The target is the ribosomal protein S18 acetylase RimI from Alphaproteobacteria.

Target sequence: MLIRRARPDEAAEICDVLRRSIAELCGADHHDDPAILQRWLDNKTPAVVGGWIAHPDNFVLVAVEEETVLAVGIVRHDGEITCNYVSPDARFRGVSKAMLAQLEATARDHGNDVCNLISTETAHRLYLSAGYEDCGVPQGKFGTTSSFPMLKRLTGEAHTS

Starting binder sequence: SLSPYSDEGLEALAKELEKKMTPREIKLFREIRRMFKEAGASNKIIHEFLMEIKKNIEKGDDIYKVLKKYVTRQ

Folding the sequences together gives this model.
Amino acid sequence: MLIRRARPDEAAEICDVLRRSIAELCGADHHDDPAILQRWLDNKTPAVVGGWIAHPDNFVLVAVEEETVLAVGIVRHDGEITCNYVSPDARFRGVSKAMLAQLEATARDHGNDVCNLISTETAHRLYLSAGYEDCGVPQGKFGTTSSFPMLKRLTGEAHTS
Amino acid sequence: SLSPYSDEGLEALAKELEKKMTPREIKLFREIRRMFKEAGASNKIIHEFLMEIKKNIEKGDDIYKVLKKYVTRQ
């Protein structure tokens, strides 16, 4: 498994991973409610994902194995992690944890001492176990029940590169 | 006729779409097109973007809100 920068021509495959991950793995957040799911998926199209890959303030990473995208992660220049989704076909392999470590390393390399994110309920325990702390009032997005603002102070690169 | 993936074909399509946009929408639309070119996106990917915008215009969607999806966080 390799984690690297996404290529523009991968936008459609990345979009598929995002949409499937949300629909199949985030049931705690959308409760299979068609209206919530539709609002959450509305901005996940190949062209919009292509825009995220192209945006100069985004570092879009993919985890790949044998030309298959297993996960997508996005961290912005300012250390905000805006995306960390794993394919339903790649669960329970530590892919999300490995992606998170690489997103943090990328943020560190660009001068950030802190990463922040807004966690789904589904992923909240992952971020707690990775050393993130809740840092605000839980909020709903797209009509979901809660989203958890969190932050982590980054350590030195000597052990994380 | 022009290939839909030629630079000239993409420019022609973009100009047709702009006729249905406000000045604020045109400004953001052009910024996104420049963003794709500067990132080295293929003309096929740029064409997919233009076709998605065309579809949204035909549906009567709020085009400024649609365009914002390409540059907003998350």

All structures and outcomes described here were computed, and none was measured in a laboratory.

## Mutant 1: F36M

Replacing Phe36 with methionine in the binder's second helix made predicted binding weaker. Neither the starting design nor this mutant could be placed reliably on the target, so contacts could not explain the difference. The starting design remained the running best.

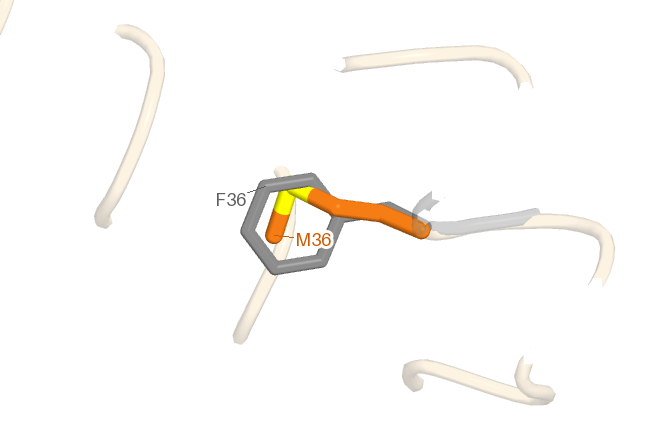
F36M, with the old binder laid onto the new pose, the old side chain gray and the new one orange; target residues, blue in close-ups, are too distant to be drawn here. Dashes in these pictures mark polar contacts in a single prediction; the description keeps to bonds found in a majority of the models.

## Mutant 2: K69Q

With K69Q, in the binder's fourth helix, the modelled interaction got much stronger. Where the lysine version had no dependable placement, Gln69 rested against the target's Asn43 and made a backbone hydrogen bond to its Trp52. A shorter, neutral amide may suit this spot better than lysine, whose charge is costly to shield from water. This mutant became the running best.

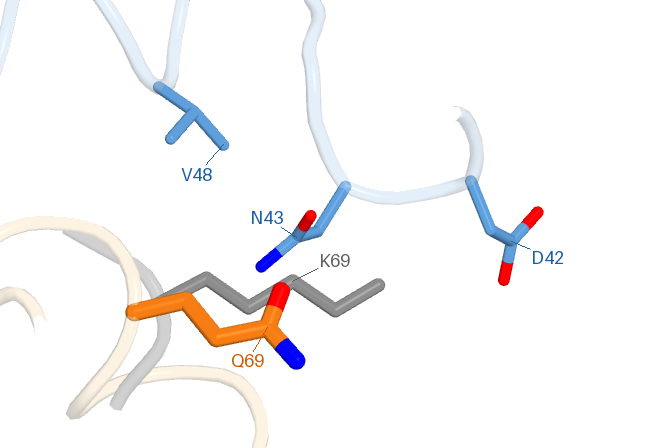
K69Q, shown with target residues Asp42, Asn43 and Val48.

## Mutant 3: M35N

Adding M35N in the second helix gave a design expected to be a much stronger binder. The binder's Met35 had spread across target residues Gly51, Ala54, His55 and Pro56, whereas Asn35 touched only Ala54. Elsewhere, binder Arg73 gained a hydrogen bond to target Tyr85. The long methionine may have crowded the end of the target helix, so that a compact polar residue let the binder sit better. M35N was carried forward with K69Q.

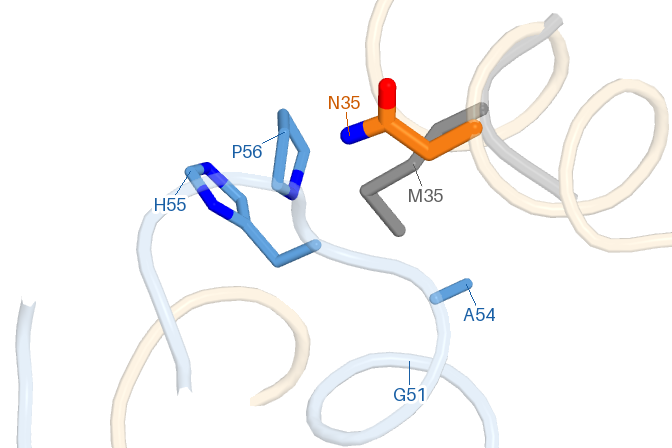
M35N beside Gly51, Ala54, His55 and Pro56 of the target.

## Mutant 4: V71Y

Predicted binding was weaker with V71Y in the fourth helix. Like valine, the tyrosine lay against target His55 and formed a backbone hydrogen bond to target Asn58. The changes came farther away: binder Ile45 left the target's Pro46 and Ala47 for Pro8, while binder Phe36 and Glu52 picked up target Ala54 and Ala47, respectively. This suggests that making room for the ring shifted the binder. Val71 was kept.

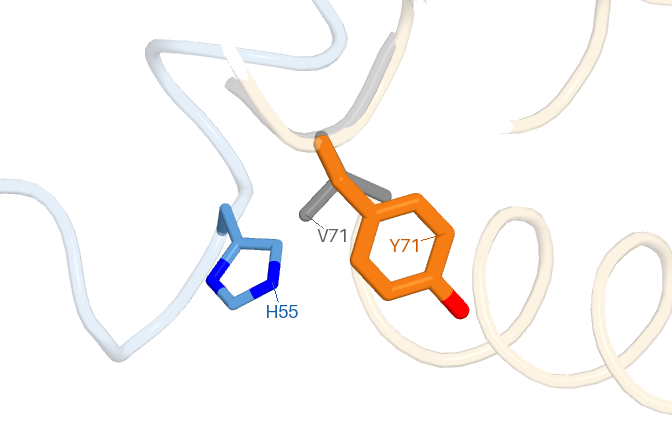
V71Y next to the target's His55.

## Mutant 5: F36M

F36M, now made alongside K69Q and M35N, left predicted binding about the same. The phenylalanine ring had covered target Gly50 and Gly51, while methionine only grazed these and the nearby Ala47 and Ala54. Binder Ile45 lost its contact with target Ala47, and binder Arg73 its hydrogen bond to target Tyr85, so that bond probably did not account for the gain from M35N. Phe36 stayed.

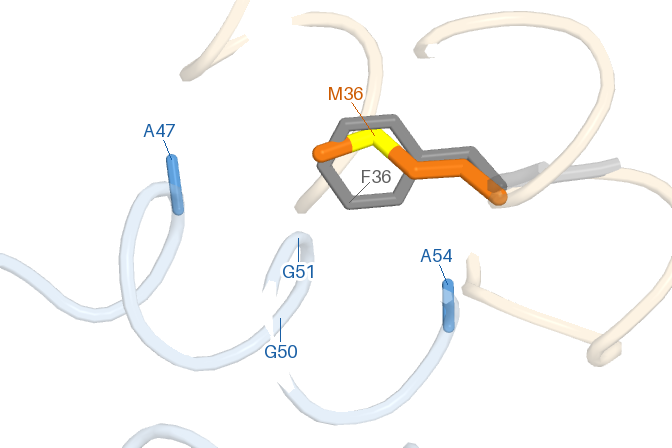
F36M with target residues Ala47, Gly50, Gly51 and Ala54.

## Mutant 6: N35I

The modelled interaction got much weaker when the binder's Asn35 became isoleucine. Ile35 kept the contact with target Ala54 and also reached His55 and Pro56, as methionine had. Meanwhile binder Arg73 lost target Trp52 and Tyr85, and binder Ile45 lost target Ala47. Both hydrophobic residues at position 35 thus touched more of the target than asparagine yet fared worse, suggesting that nonpolar bulk against this loop is unfavorable. Asn35 was retained.

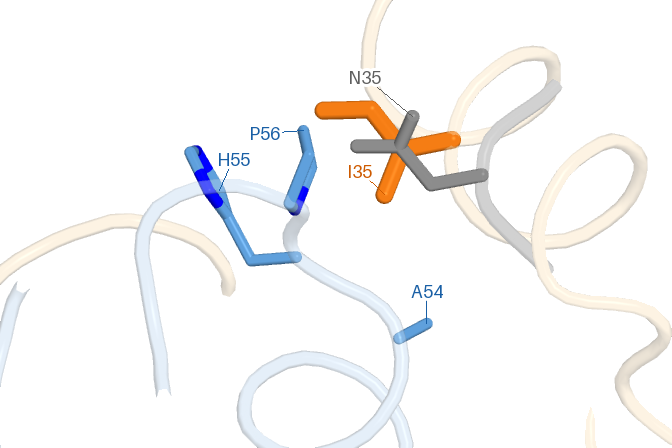
N35I near Ala54, His55 and Pro56 of the target.

## Mutant 7: F49W

The F49W mutant, altered in the third helix, was expected to be a much weaker binder. Phe49 had brushed target Ala47, but tryptophan found no lasting target contact. Binder Ile45 moved from the target's Pro46 and Ala47 to Pro8 and Asp9, binder Phe36 gained target Ala54, and binder Arg73 came off target Trp52. The larger ring may have changed how the binder's helices met the target, and it was not adopted.

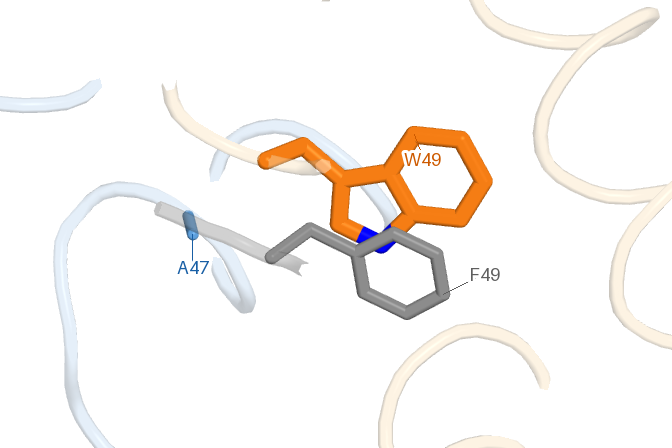
F49W, shown with the target's Ala47.

## Mutant 8: R73P

R73P, in the binder's C-terminal tail, made predicted binding stronger. Arginine had contacted target Trp52, Thr82, Cys83 and Tyr85, hydrogen bonding to the last, but its positive charge sat near that of target Lys44. Proline nestled among the target's Trp52, Asn58, Ile74 and Thr82, and binder Gln74 gained a backbone hydrogen bond to target Lys44. Relief of charge repulsion, a snug nonpolar fit and a stiffer tail could each have contributed. R73P joined K69Q and M35N in the running best.

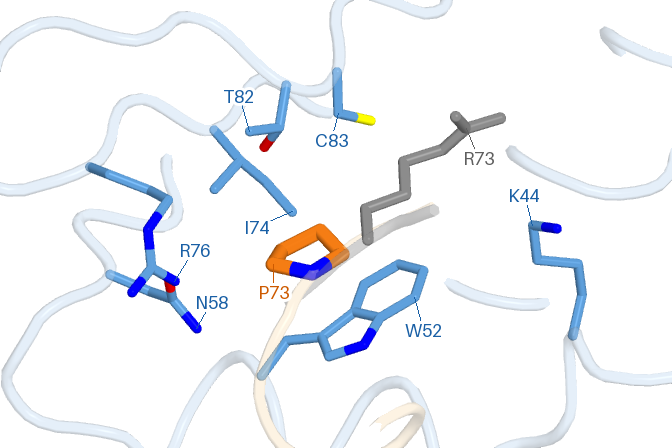
R73P among target residues Lys44, Trp52, Asn58, Ile74, Arg76, Thr82 and Cys83.

## Mutant 9: E48G

Removing a third-helix side chain with E48G made no real difference to the modelled interaction. Glutamate had only skimmed target Pro46 and Ala47, and glycine still skimmed Ala47. Binder Ile45 lost its hold on both, so that loss alone is unlikely to explain the V71Y and F49W results. The running best was unchanged.

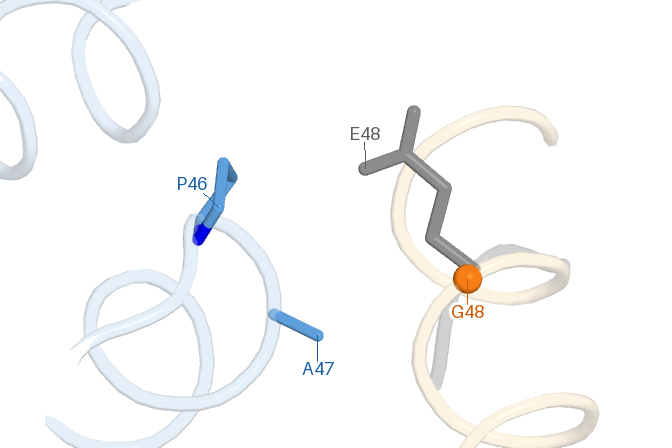
E48G beside the target's Pro46 and Ala47.

## Mutant 10: A41M

Predicted binding held level with A41M, in the loop after the binder's second helix. Alanine had just reached target Pro8, whereas methionine lay against Pro8, Gly50, Ile53 and Ala54. Binder Ile45 lost target Ala47. The added contact brought no evident benefit, perhaps because fixing a flexible side chain in place has its own cost. Ala41 remained.

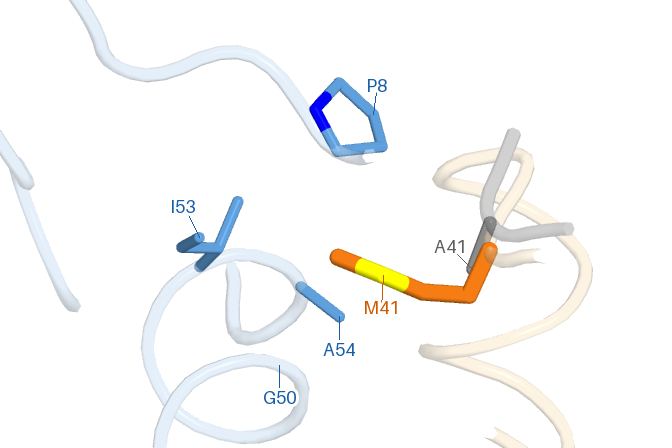
A41M with Pro8, Gly50, Ile53 and Ala54 of the target.

## Mutant 11: E38K

The charge reversal E38K, in the second helix, left the modelled interaction essentially unchanged. Neither glutamate nor lysine made a persistent contact with the target, consistent with a position where charge matters little to the interface. The mutation was not carried forward.

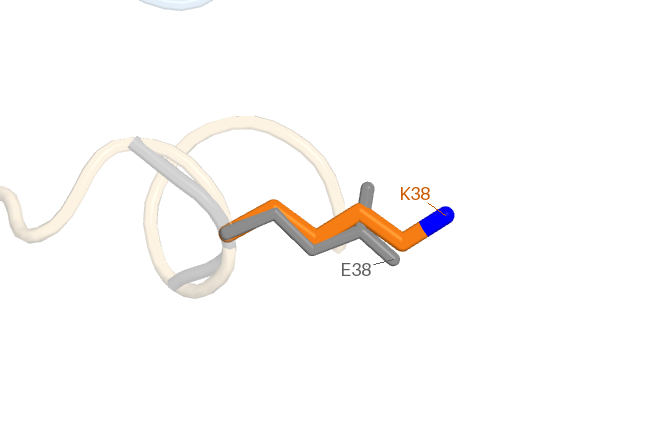
E38K, with no target residue near enough to be drawn.

## Mutant 12: F49V

When binder Phe49 was reduced to valine, predicted binding was weaker. Valine actually met target Ala47 more fully, and binder Glu31 gained a hydrogen bond to target His55. However, the backbone-to-backbone hydrogen bond between binder Tyr70 and target Trp52 disappeared, as did the contacts of binder Ile45 with target Pro46 and Ala47. Since both a larger and a smaller residue fared worse, phenylalanine may support the binder's shape. It was kept.

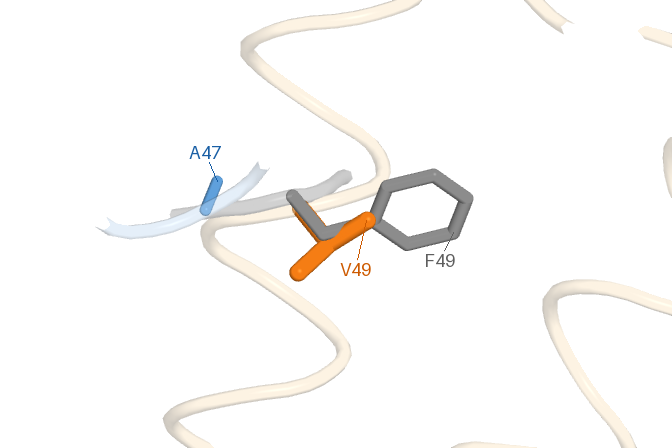
F49V next to target Ala47.

## Mutant 13: Q74D

Q74D, at the binder's C-terminus, was expected to bind about as well as the running best. Aspartate made the same backbone hydrogen bond to target Lys44 that glutamine had. A main-chain bond can survive a change of side chain, which may explain the tolerance. Gln74 stayed.

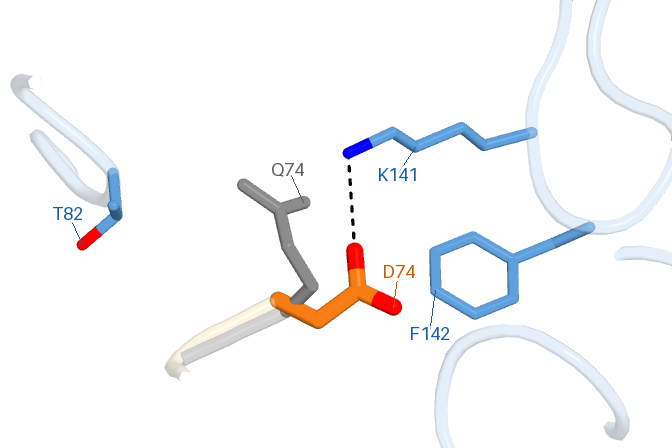
Q74D with target residues Thr82, Lys141 and Phe142.

## Mutant 14: M21L

The modelled interaction was much the same after M21L, in the loop preceding the binder's second helix. Neither residue engaged the target consistently, and exchanging hydrophobic side chains of similar size probably disturbed little. The running best kept Met21.

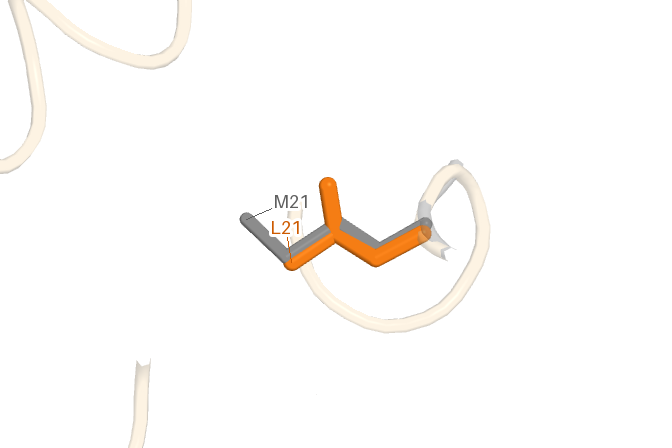
M21L, with no target residue within drawing distance.

## Mutant 15: F36L

Leucine in place of binder Phe36 had no appreciable effect on predicted binding. The ring had lain over target Gly50 and Gly51, while leucine met Gly50 and Ala54; binder Ile45 also lost target Ala47. Glycines leave a flat patch on a helix, and either side chain seemed able to cover enough of it. Leucine was not adopted.

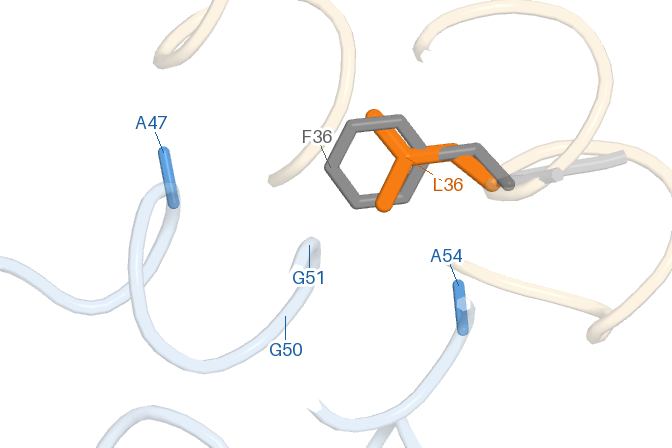
F36L facing the target's Ala47, Gly50, Gly51 and Ala54.

## Mutant 16: F36M

Made with R73P now present, F36M left predicted binding roughly where it was. Methionine again traded the ring's packing on target Gly50 and Gly51 for glancing contacts with them and with Ala47 and Ala54. Binder Gln74 gained a hydrogen bond to target Lys141, and binder Ile45 lost target Ala47. Phe36 stayed. That F36M was harmful only in the starting design suggests its effect depended on the surrounding sequence.

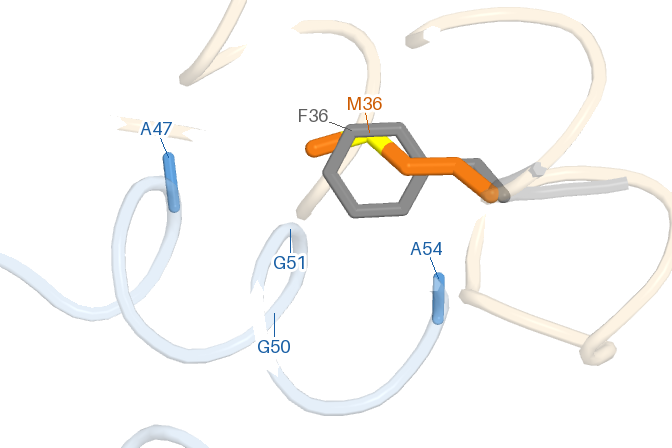
F36M alongside target Ala47, Gly50, Gly51 and Ala54.

## Mutant 17: A39L

A39L, in the second helix, was expected to be neither a stronger nor a weaker binder. Alanine had sat against target Ala54, and leucine extended that contact to Pro8 and Ile53, while binder Gln74 gained a hydrogen bond to target Lys141. As with A41M, there appeared to be room for bulk here but no reward for it, and Ala39 was retained.

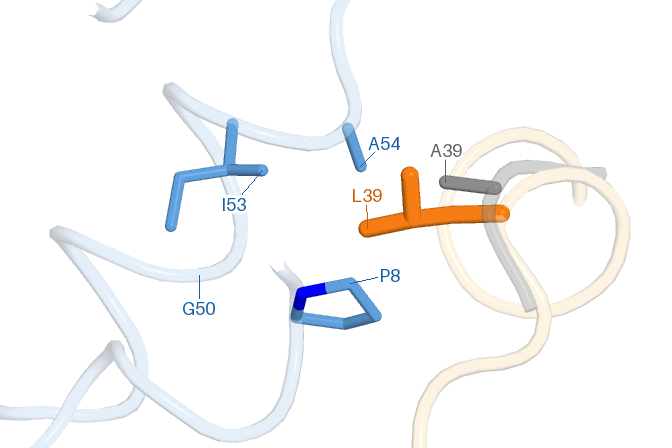
A39L near target residues Pro8, Gly50, Ile53 and Ala54.

## Mutant 18: Q69H

With Q69H, the modelled interaction hardly changed. Histidine preserved the packing against target Asn43 and the backbone hydrogen bond to target Trp52, but lacked glutamine's hydrogen bond to Asn43. That bond therefore seemed dispensable; being polar, largely uncharged and shorter than lysine may matter more. Gln69 remained.

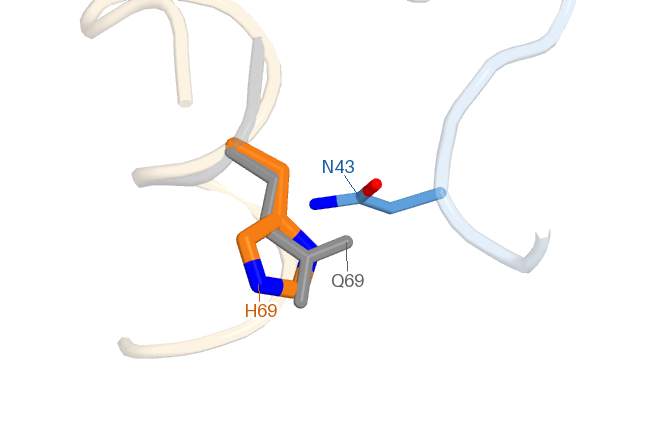
Q69H beside Asn43 of the target.

## Mutant 19: E48W

Putting tryptophan in place of binder Glu48 gave about the same predicted binding. Where glutamate had lightly touched target Pro46 and Ala47, the new ring leaned on Pro46, and binder Ile45 lost both. With glycine and tryptophan alike tolerated, size seemed unimportant at position 48. The mutation was not kept.

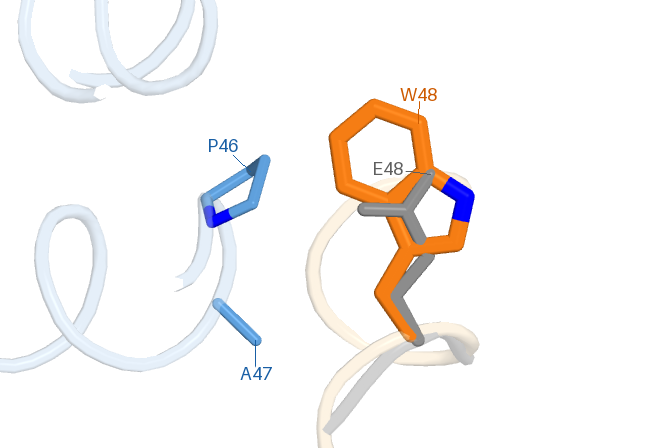
E48W with the target's Pro46 and Ala47.

## The best design

The best design overall carried M35N, K69Q and R73P. Its predicted binding was much stronger than that of the starting design, and its interface was modelled with confidence.

Final binder sequence: SLSPYSDEGLEALAKELEKKMTPREIKLFREIRRNFKEAGASNKIIHEFLMEIKKNIEKGDDIYKVLKQYVTPQ

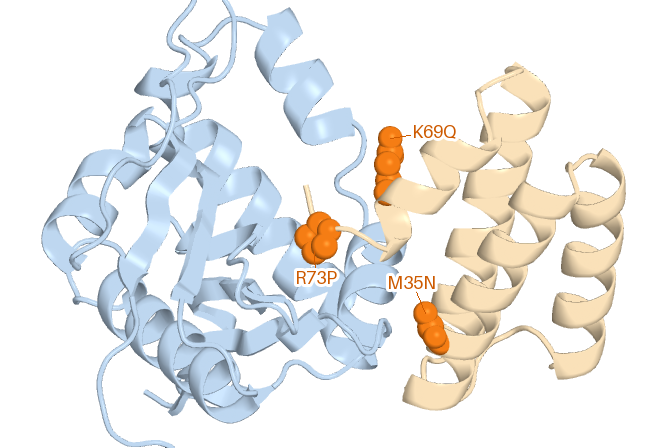
The whole final complex, with the target pale blue, the binder pale orange and the side chains changed by M35N, K69Q and R73P as orange spheres.

## What this target wants from a binder

The predictions favor a binder whose fourth helix and tail fit closely around the target's Trp52. Binder position 69 suits glutamine or histidine against target Asn43, and position 73 suits proline among target Trp52, Asn58, Ile74 and Thr82. Between them, binder Tyr70 and a compact Val71 form backbone hydrogen bonds to target Trp52 and Asn58, respectively.

Along the target helix from Pro46 to Ala54, the predictions favor a small polar residue at binder position 35 and accept phenylalanine, leucine or methionine at 36. Binder Ala39, Ile45 and Glu52 complete this face, although the last two were never mutated. Phenylalanine is preferred at binder position 49 despite its slight contact.

The substitutions to avoid in the binder are lysine at 69, arginine at 73 near the target's Lys44, hydrophobic bulk at 35, a large ring at 71, and a marked change of size at 49. Extra contact from binder positions 39, 41 and 48 was tolerated but did not strengthen predicted binding.